A nanobody against the helical face of an SCP2 domain-containing protein

The surface that this nanobody covers on its target, an SCP2 domain-containing protein, consists mainly of two helical stretches and their neighbouring loops. It is largely nonpolar and rich in methionine, with threonines and an aspartate adding some polarity. All structures and binding outcomes described here are computational predictions, and none comes from an assay.

The target sequence is: MPTVIEIFNEVHSRLTEPGKVGNTTGAYQFDLSGDEGGPFHIVIRDGVGEAGAGAAENPNTTISMSAADFVGLATGKLDPTMAFMTGKLKVRGDMALAMKLQNLLR

The starting nanobody is: EVQLVESGGGLVQPGGSLRLSCAASDYTSGIKVTGWYRQAPGKGREFVAAIDRSGGTEYADSVKGRFTISRDNSKNTVYLQMNSLRAEDTAVYYCAAIVIRGGRNFYWGQGTQVTVSS

Predicted starting complex, target first:
């Protein structure tokens, strides 16, 4: 199982290459709970950006969930719309942007 | 614009069965997940069951083994089969859907009453 840090490092690597994540623009804040928890961010402009530990300055969407469930999203074991329906994933802000998350974490 | 209409609620004795239906105006083209929530008097809404586009399902622990969610794409309808009903299942049941498109993403029906009473 990848760690939370490993997941964000891989996302960051993909964001440093133009075209790897399409043309998404937006700022994600992740508030992860439990072991490996803490604030994390993904910030993208025109398909290029960065990801890592720490809060986003002005997030378009804030996603709250356990770190264990976040690893489930990243490994394809948990779908974000199902996670939202069951209460495992909570969203404050832009819902449509939040639901694109699985495309970023693949 | 998605419209959700519930039906099939009613009064039933403990141990009985009901099937709820949720008809949607555009069930197959934008909806990612459809599910059911319920709200008993004086309580918040709680998750009951959901089904995603690929047929994956989730259930609340309190209904596992008794309730089954299913979908008929030809009728744009999601069903909740409720067996072995208990007094604790008495609630207004709401259909809900998540759509990933511009504009509104979360839709609710108006609810249907289920009453389990002897």

Numbering runs sequentially along each chain and follows no antibody scheme. At the start, the binder's K32 and V33 in CDR1 rest against target T81, while its A50, D52 and E58 in CDR2 gather at target M82. Framework residues Y37 and F47 meet target M85. CDR3 adds I98, I100, N105 and F106, which between them cover target T81, F84, M85, M95 and M99. Each variant is made from the best design so far.

1. The binder bearing K32L and A96Y is predicted to hold the target far less well than the starting design. Binder K32 had rested against target T81, and binder A96, in CDR3, had only grazed target M85. The variant cannot be placed reliably. A tyrosine may be too bulky here, but the lost lysine could matter as much.

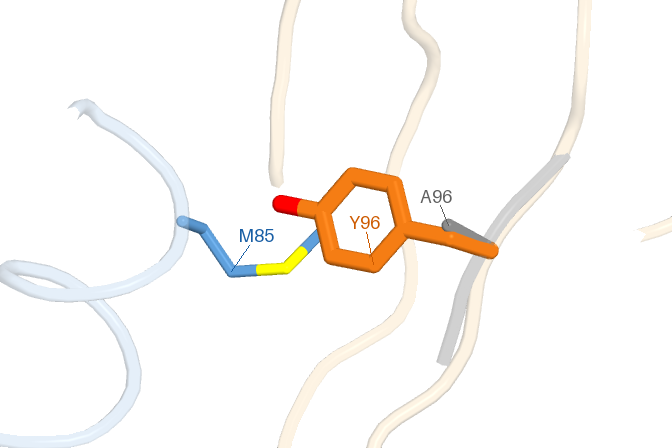
Binder mutation A96Y is shown beside target M85, with the old side chain gray, the new one orange and the target residue blue. These views use one predicted model apiece and draw its polar contacts as dashes; the text counts only contacts that most of the models share.

2. Consider R104M, in CDR3. Relative to the starting design, predicted affinity is lowered. The arginine has no lasting contact with the target, yet with methionine in its place the binding arrangement becomes uncertain. The contacts do not explain the loss.

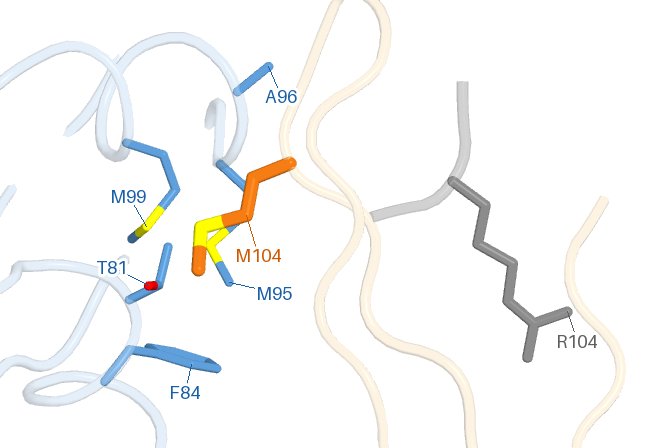
Binder mutation R104M is shown with target T81, F84, M95, A96 and M99.

3. Computed binding by the G56Y variant resembles that of the starting design. Glycine and tyrosine alike only brush target M82 from this CDR2 position, which suggests room for a ring but little for it to grip. The glycine stays.

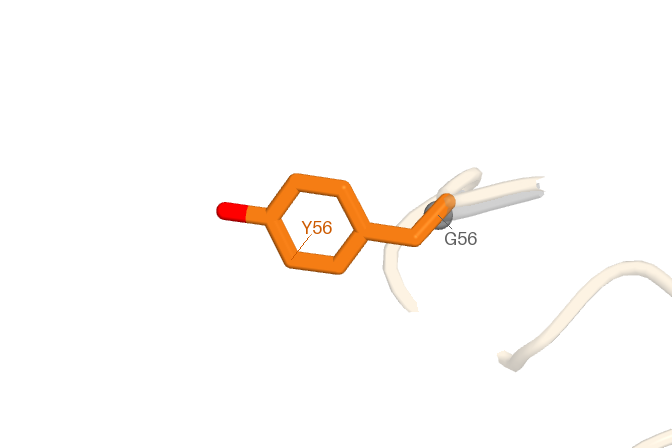
Binder mutation G56Y is shown, with no target residue near enough to draw.

4. The binder bearing I98V and F106K, both in CDR3, is expected to hold the target better than the starting design. Valine keeps the isoleucine's contacts with target T81, F84 and M85. Where the phenylalanine lay against target F84 and M85, the lysine forms hydrogen bonds to their backbone. Binder A96 now meets target M85 as binder Y37, F47 and A50 ease away from it, and binder I100 reaches target M95 and A96. The hydrogen bonds are a plausible source of the gain, though neither mutation is tested alone. Both are carried forward.

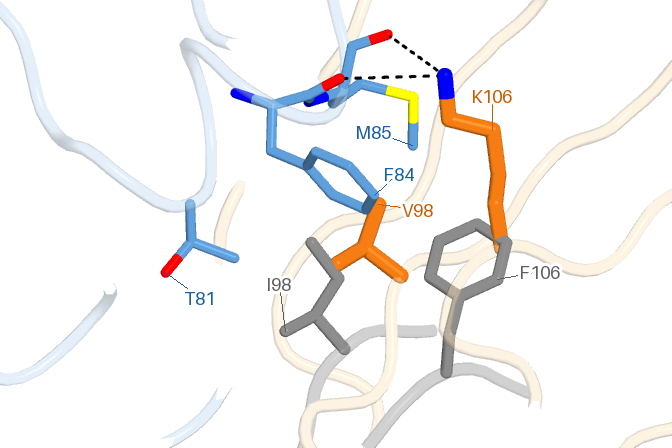
Binder mutations I98V and F106K are shown with target T81, F84 and M85.

5. Consider G103P, in CDR3. Relative to the best design so far, modelled affinity is raised. Neither residue touches the target consistently, so contacts offer no explanation. Proline restricts a backbone that glycine leaves flexible, and may hold the loop nearer its bound shape. The mutation is kept.

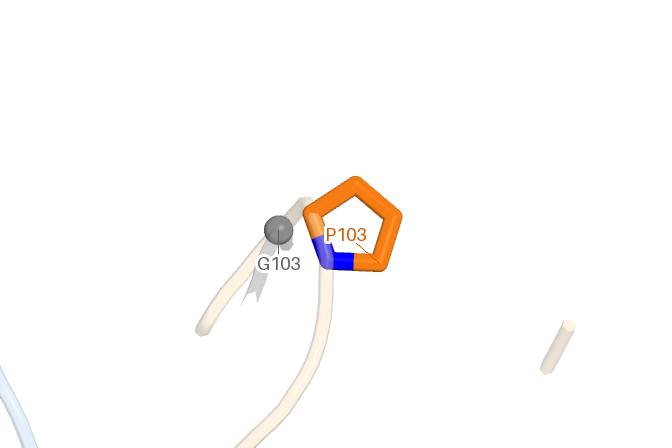
Binder mutation G103P is shown, with no target residue in drawing range.

6. Predicted binding by the G55D variant matches that of the best design so far. This CDR2 position does not engage the target before or after, so the added charge presumably faces solvent. The mutation is not adopted.

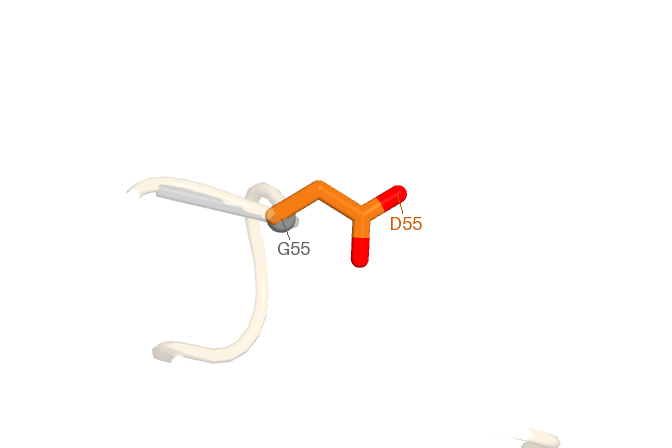
Binder mutation G55D is shown without any nearby target residue.

7. The binder bearing G35P and E58D is computed to hold the target far more weakly than the best design so far. Binder G35, in CDR1, had skimmed target M85, and binder E58 had leaned on target M82. No dependable complex emerges. Proline may distort the local backbone, and the shorter aspartate may fall short of the methionine, but the two effects cannot be separated.

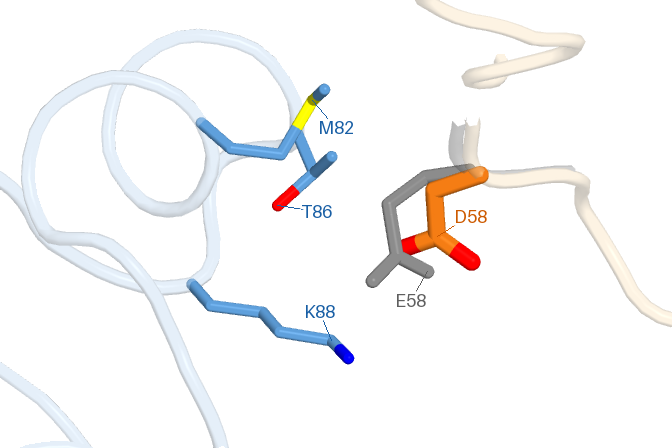
Binder mutation E58D is shown with target M82, T86 and K88.

8. Consider V99M with R104M, both in CDR3. Predicted affinity rises above that of the best design so far. Neither old residue had a stable contact. Binder M104 now nestles among target F84, A98 and M99, and its backbone forms a hydrogen bond with that of target M95, whereas binder M99 only grazes the target's own M99. Binder K32 gains a salt bridge to target D79, binder E58 reaches target T86, and binder P103 meets target M95, while binder I100 releases target M95, A96 and M99. A flexible, nonpolar side chain at 104 suits this greasy patch. Since R104M alone scored as a loss in variant 2, any benefit probably depends on V99M or on the CDR3 mutations adopted since. Both mutations are carried forward.

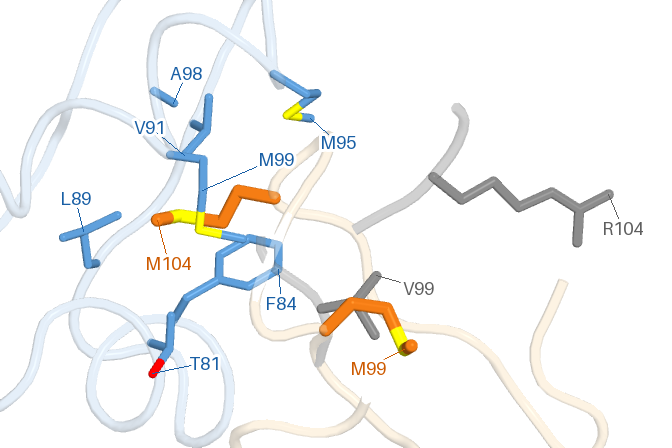
Binder mutations R104M and V99M are shown with target T81, F84, L89, V91, M95, A98 and M99.

9. Modelled binding by the K32L and V33M variant trails far behind that of the best design so far, and its position on the target is uncertain. Leucine cannot reproduce the lysine's salt bridge to target D79. Binder V33 had fitted among target T81, M82 and M85, where a longer side chain may be crowded. Either CDR1 mutation could be responsible.

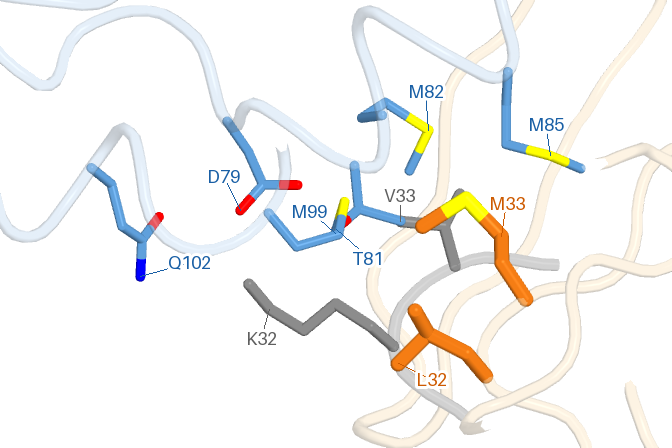
Binder mutations V33M and K32L are shown with target residues including D79, T81, M82 and M85.

10. The binder bearing D52M and M104K is predicted to hold the target less well than the best design so far. Binder M52 keeps the contact with target M82 and adds target D79. Binder K104, however, gives up all the methionine's contacts, as might be expected of a charge at a nonpolar patch. The salt bridge from binder K32 also disappears, and new contacts from binder I100 and N105 apparently do not compensate. Position 104 is the likelier cause, though it is not isolated.

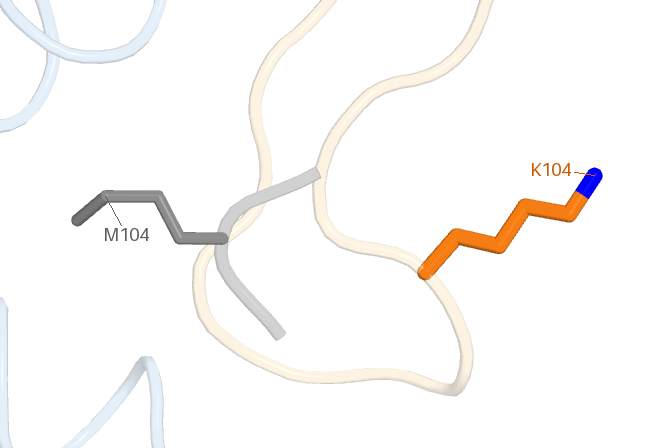
Binder mutation M104K is shown, with no target residue close enough to draw.

11. Consider I51V with D52E, both in CDR2. Relative to the best design so far, computed affinity is essentially unchanged. Binder position 51 still only brushes target M82, and position 52 still rests against it. The longer glutamate brings its negative charge near target D79, without evident net cost. Neither mutation is kept.

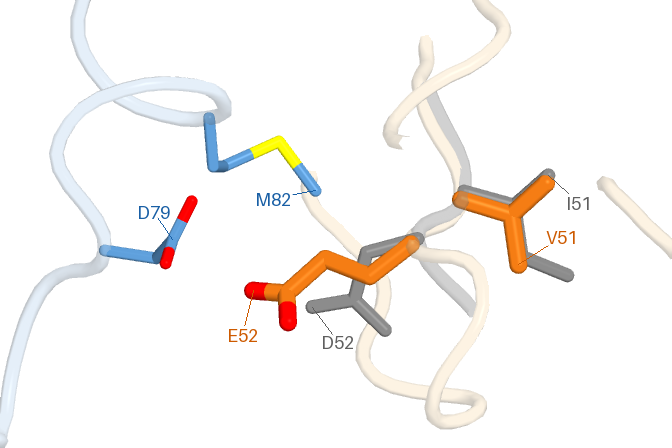
Binder mutations D52E and I51V are shown with target D79 and M82.

12. Predicted binding by the N105R variant surpasses that of the best design so far. Like the asparagine, this CDR3 arginine makes only glancing contact with target F84 and M95. Its neighbour M104 now reaches target V91, while binder V98 loses target M85. The benefit may therefore be indirect, through a deeper seating of M104. The arginine is carried forward.

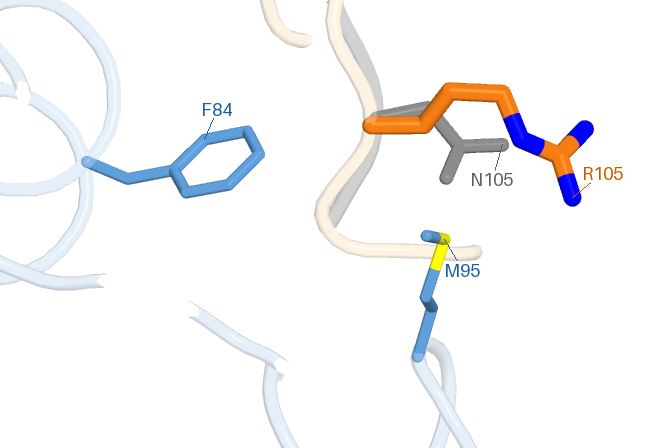
Binder mutation N105R is shown with target F84 and M95.

13. The binder bearing G35Y and R105N is expected to hold the target far less well than the best design so far, and it has no reliable placement. R105N undoes the preceding gain beside target F84 and M95. The size of the drop suggests a further cost from the tyrosine, which may not fit where binder G35 lay just touching target M85.

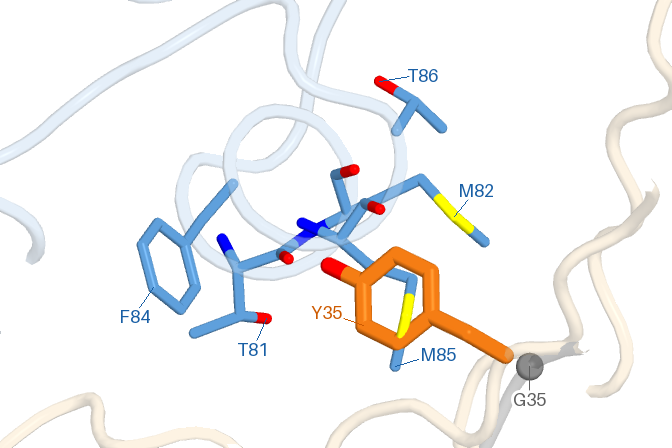
Binder mutation G35Y is shown with target T81, M82, F84, M85 and T86.

14. Consider K32R with G35N, both in CDR1. Predicted affinity falls far below that of the best design so far, and the new contacts cannot be trusted. Arginine retains the charge that paired with target D79, although its shape differs. Asparagine adds polar bulk near target M85. Suspicion again falls on binder position 35, but the arginine is not cleared.

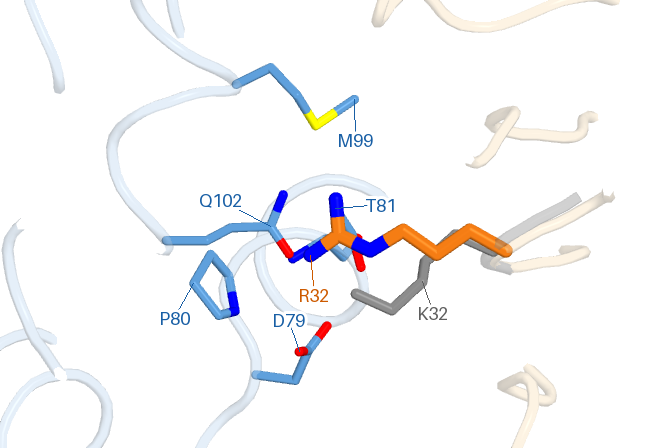
Binder mutation K32R is shown with target D79, P80, T81, M99 and Q102.

15. Computed binding by the T34A and K106S variant lags far behind that of the best design so far, with no well-defined complex. Binder T34, in CDR1, had only skirted target M85. Binder K106 had lain along target F84 and M85 and bonded to the backbone of F84. Serine is probably too short to do the same, though losing the threonine could also unsettle CDR1.

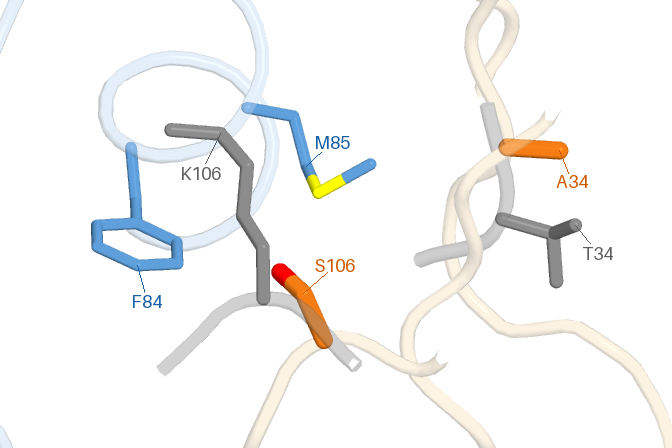
Binder mutations K106S and T34A are shown with target F84 and M85.

16. The binder bearing G35V and P103L is modelled as holding the target far more weakly than the best design so far. Binder V35 presses on target M85, while binder F47 and A96 lose touch with it, as though the valine were wedging the surfaces apart. Binder L103 lacks the proline's contact with target M95. Binder K32 trades its salt bridge for a hydrogen bond to target T81, and binder E58 pairs with target K88. Either mutation may drive this rearrangement.

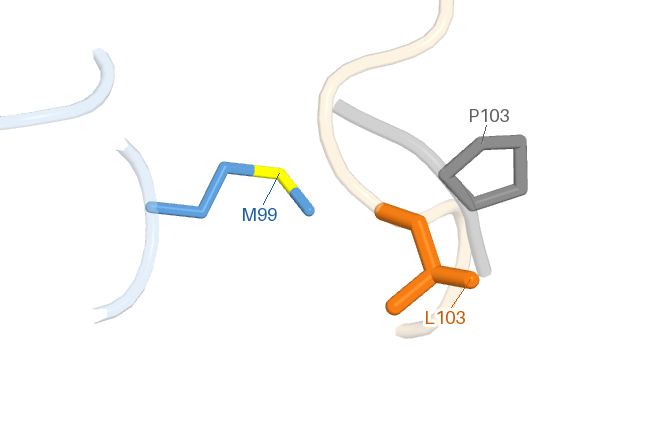
Binder mutation P103L is shown with target M99.

17. Consider A50M, in CDR2. Relative to the best design so far, predicted affinity is greatly lowered. The alanine's methyl group had sat directly against target M82, and the variant finds no convincing fit. Methionine is also nonpolar, so the likely problem is its size.

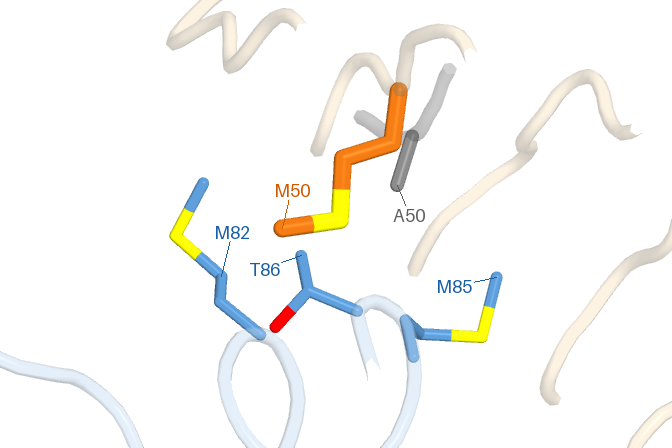
Binder mutation A50M is shown with target M82, M85 and T86.

18. Predicted binding by the R105P variant falls far short of that of the best design so far, leaving the bound geometry unresolved. The arginine's light contacts with target F84 and M95 seem too slight to explain this. Proline lacks an amide hydrogen and limits backbone angles, so it may misalign the flanking binder residues M104 and K106.

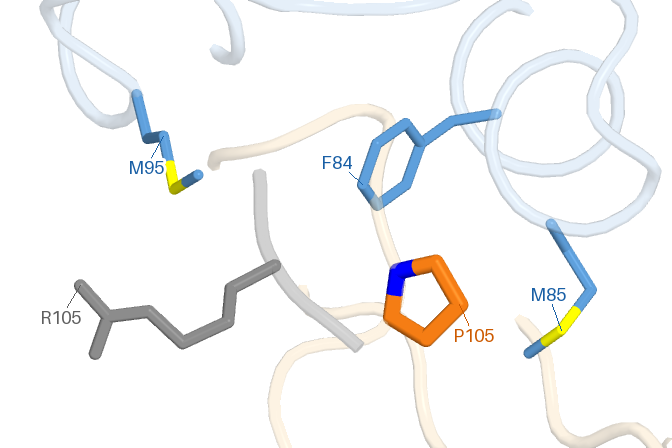
Binder mutation R105P is shown with target F84, M85 and M95.

19. The binder bearing P103V is computed to hold the target less well than the best design so far. Valine keeps the contact with target M95 and adds target A96 and M99, and other CDR3 residues also gain contacts. Yet binder M104 no longer reaches target V91, binder F47 leaves target M85, and the salt bridge from binder K32 breaks. As in variant 5, proline's value seems to lie in shaping the loop.

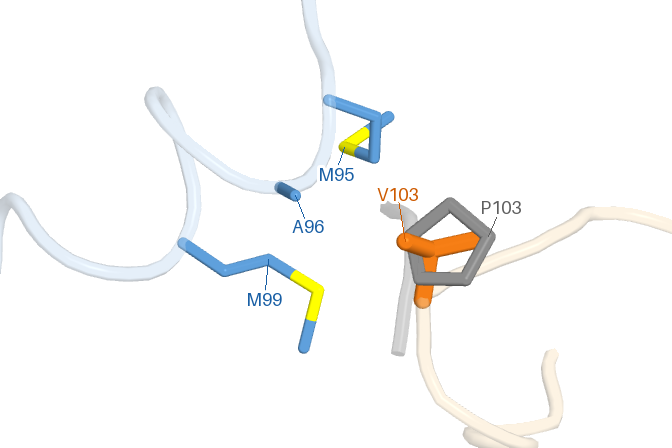
Binder mutation P103V is shown with target M95, A96 and M99.

The best design overall is variant 12, which carries I98V, V99M, G103P, R104M, N105R and F106K. It is predicted to bind far better than the starting nanobody, and its interface is modelled with confidence.

Its sequence is: EVQLVESGGGLVQPGGSLRLSCAASDYTSGIKVTGWYRQAPGKGREFVAAIDRSGGTEYADSVKGRFTISRDNSKNTVYLQMNSLRAEDTAVYYCAAVMIRGPMRKYWGQGTQVTVSS

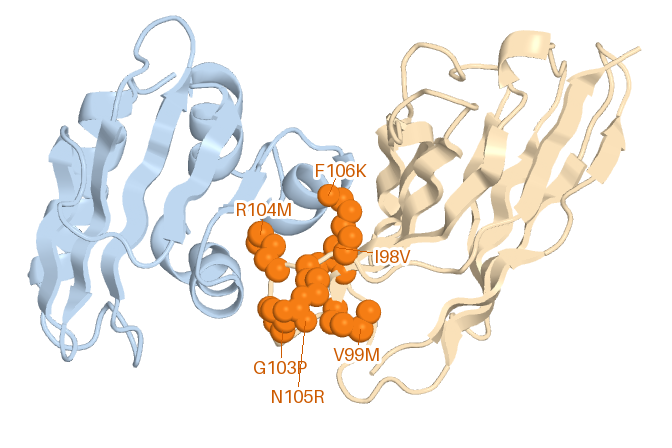
The whole final complex is shown with the target pale blue, the binder pale orange and the side chains that differ from the start as orange spheres.

The predictions favor a binder that fits closely around target M82 and M85 and extends CDR3 into the nonpolar patch beside target F84. In the final loop, methionine at binder position 104 occupies that patch, touching target P80, F84, V91, A98 and M99 and bonding to the backbone of target M95. Proline at 103 and arginine at 105 each help as single mutations, probably by positioning the loop. Binder V33, F47, A50, D52, E58, A96 and V98 cover the rest of the site. Polar anchors complete the fit: binder K32 pairs with target D79, and binder Y37 and K106 bond to the backbone of target M85 and F84, respectively.

The predictions disfavor bulk at binder position 50, proline at 105 and replacement of the proline at 103. They also argue for keeping binder G35, K32 and V33, and against a charge at 104 in the final loop, a large ring at 96 or a short side chain at 106, although that evidence comes from paired mutations. The mutations tried at binder positions 55 and 56 are tolerated but add nothing. Nonpolar as this surface is, extra hydrophobic bulk appears to help only where there is room for it and a loop shaped to deliver it.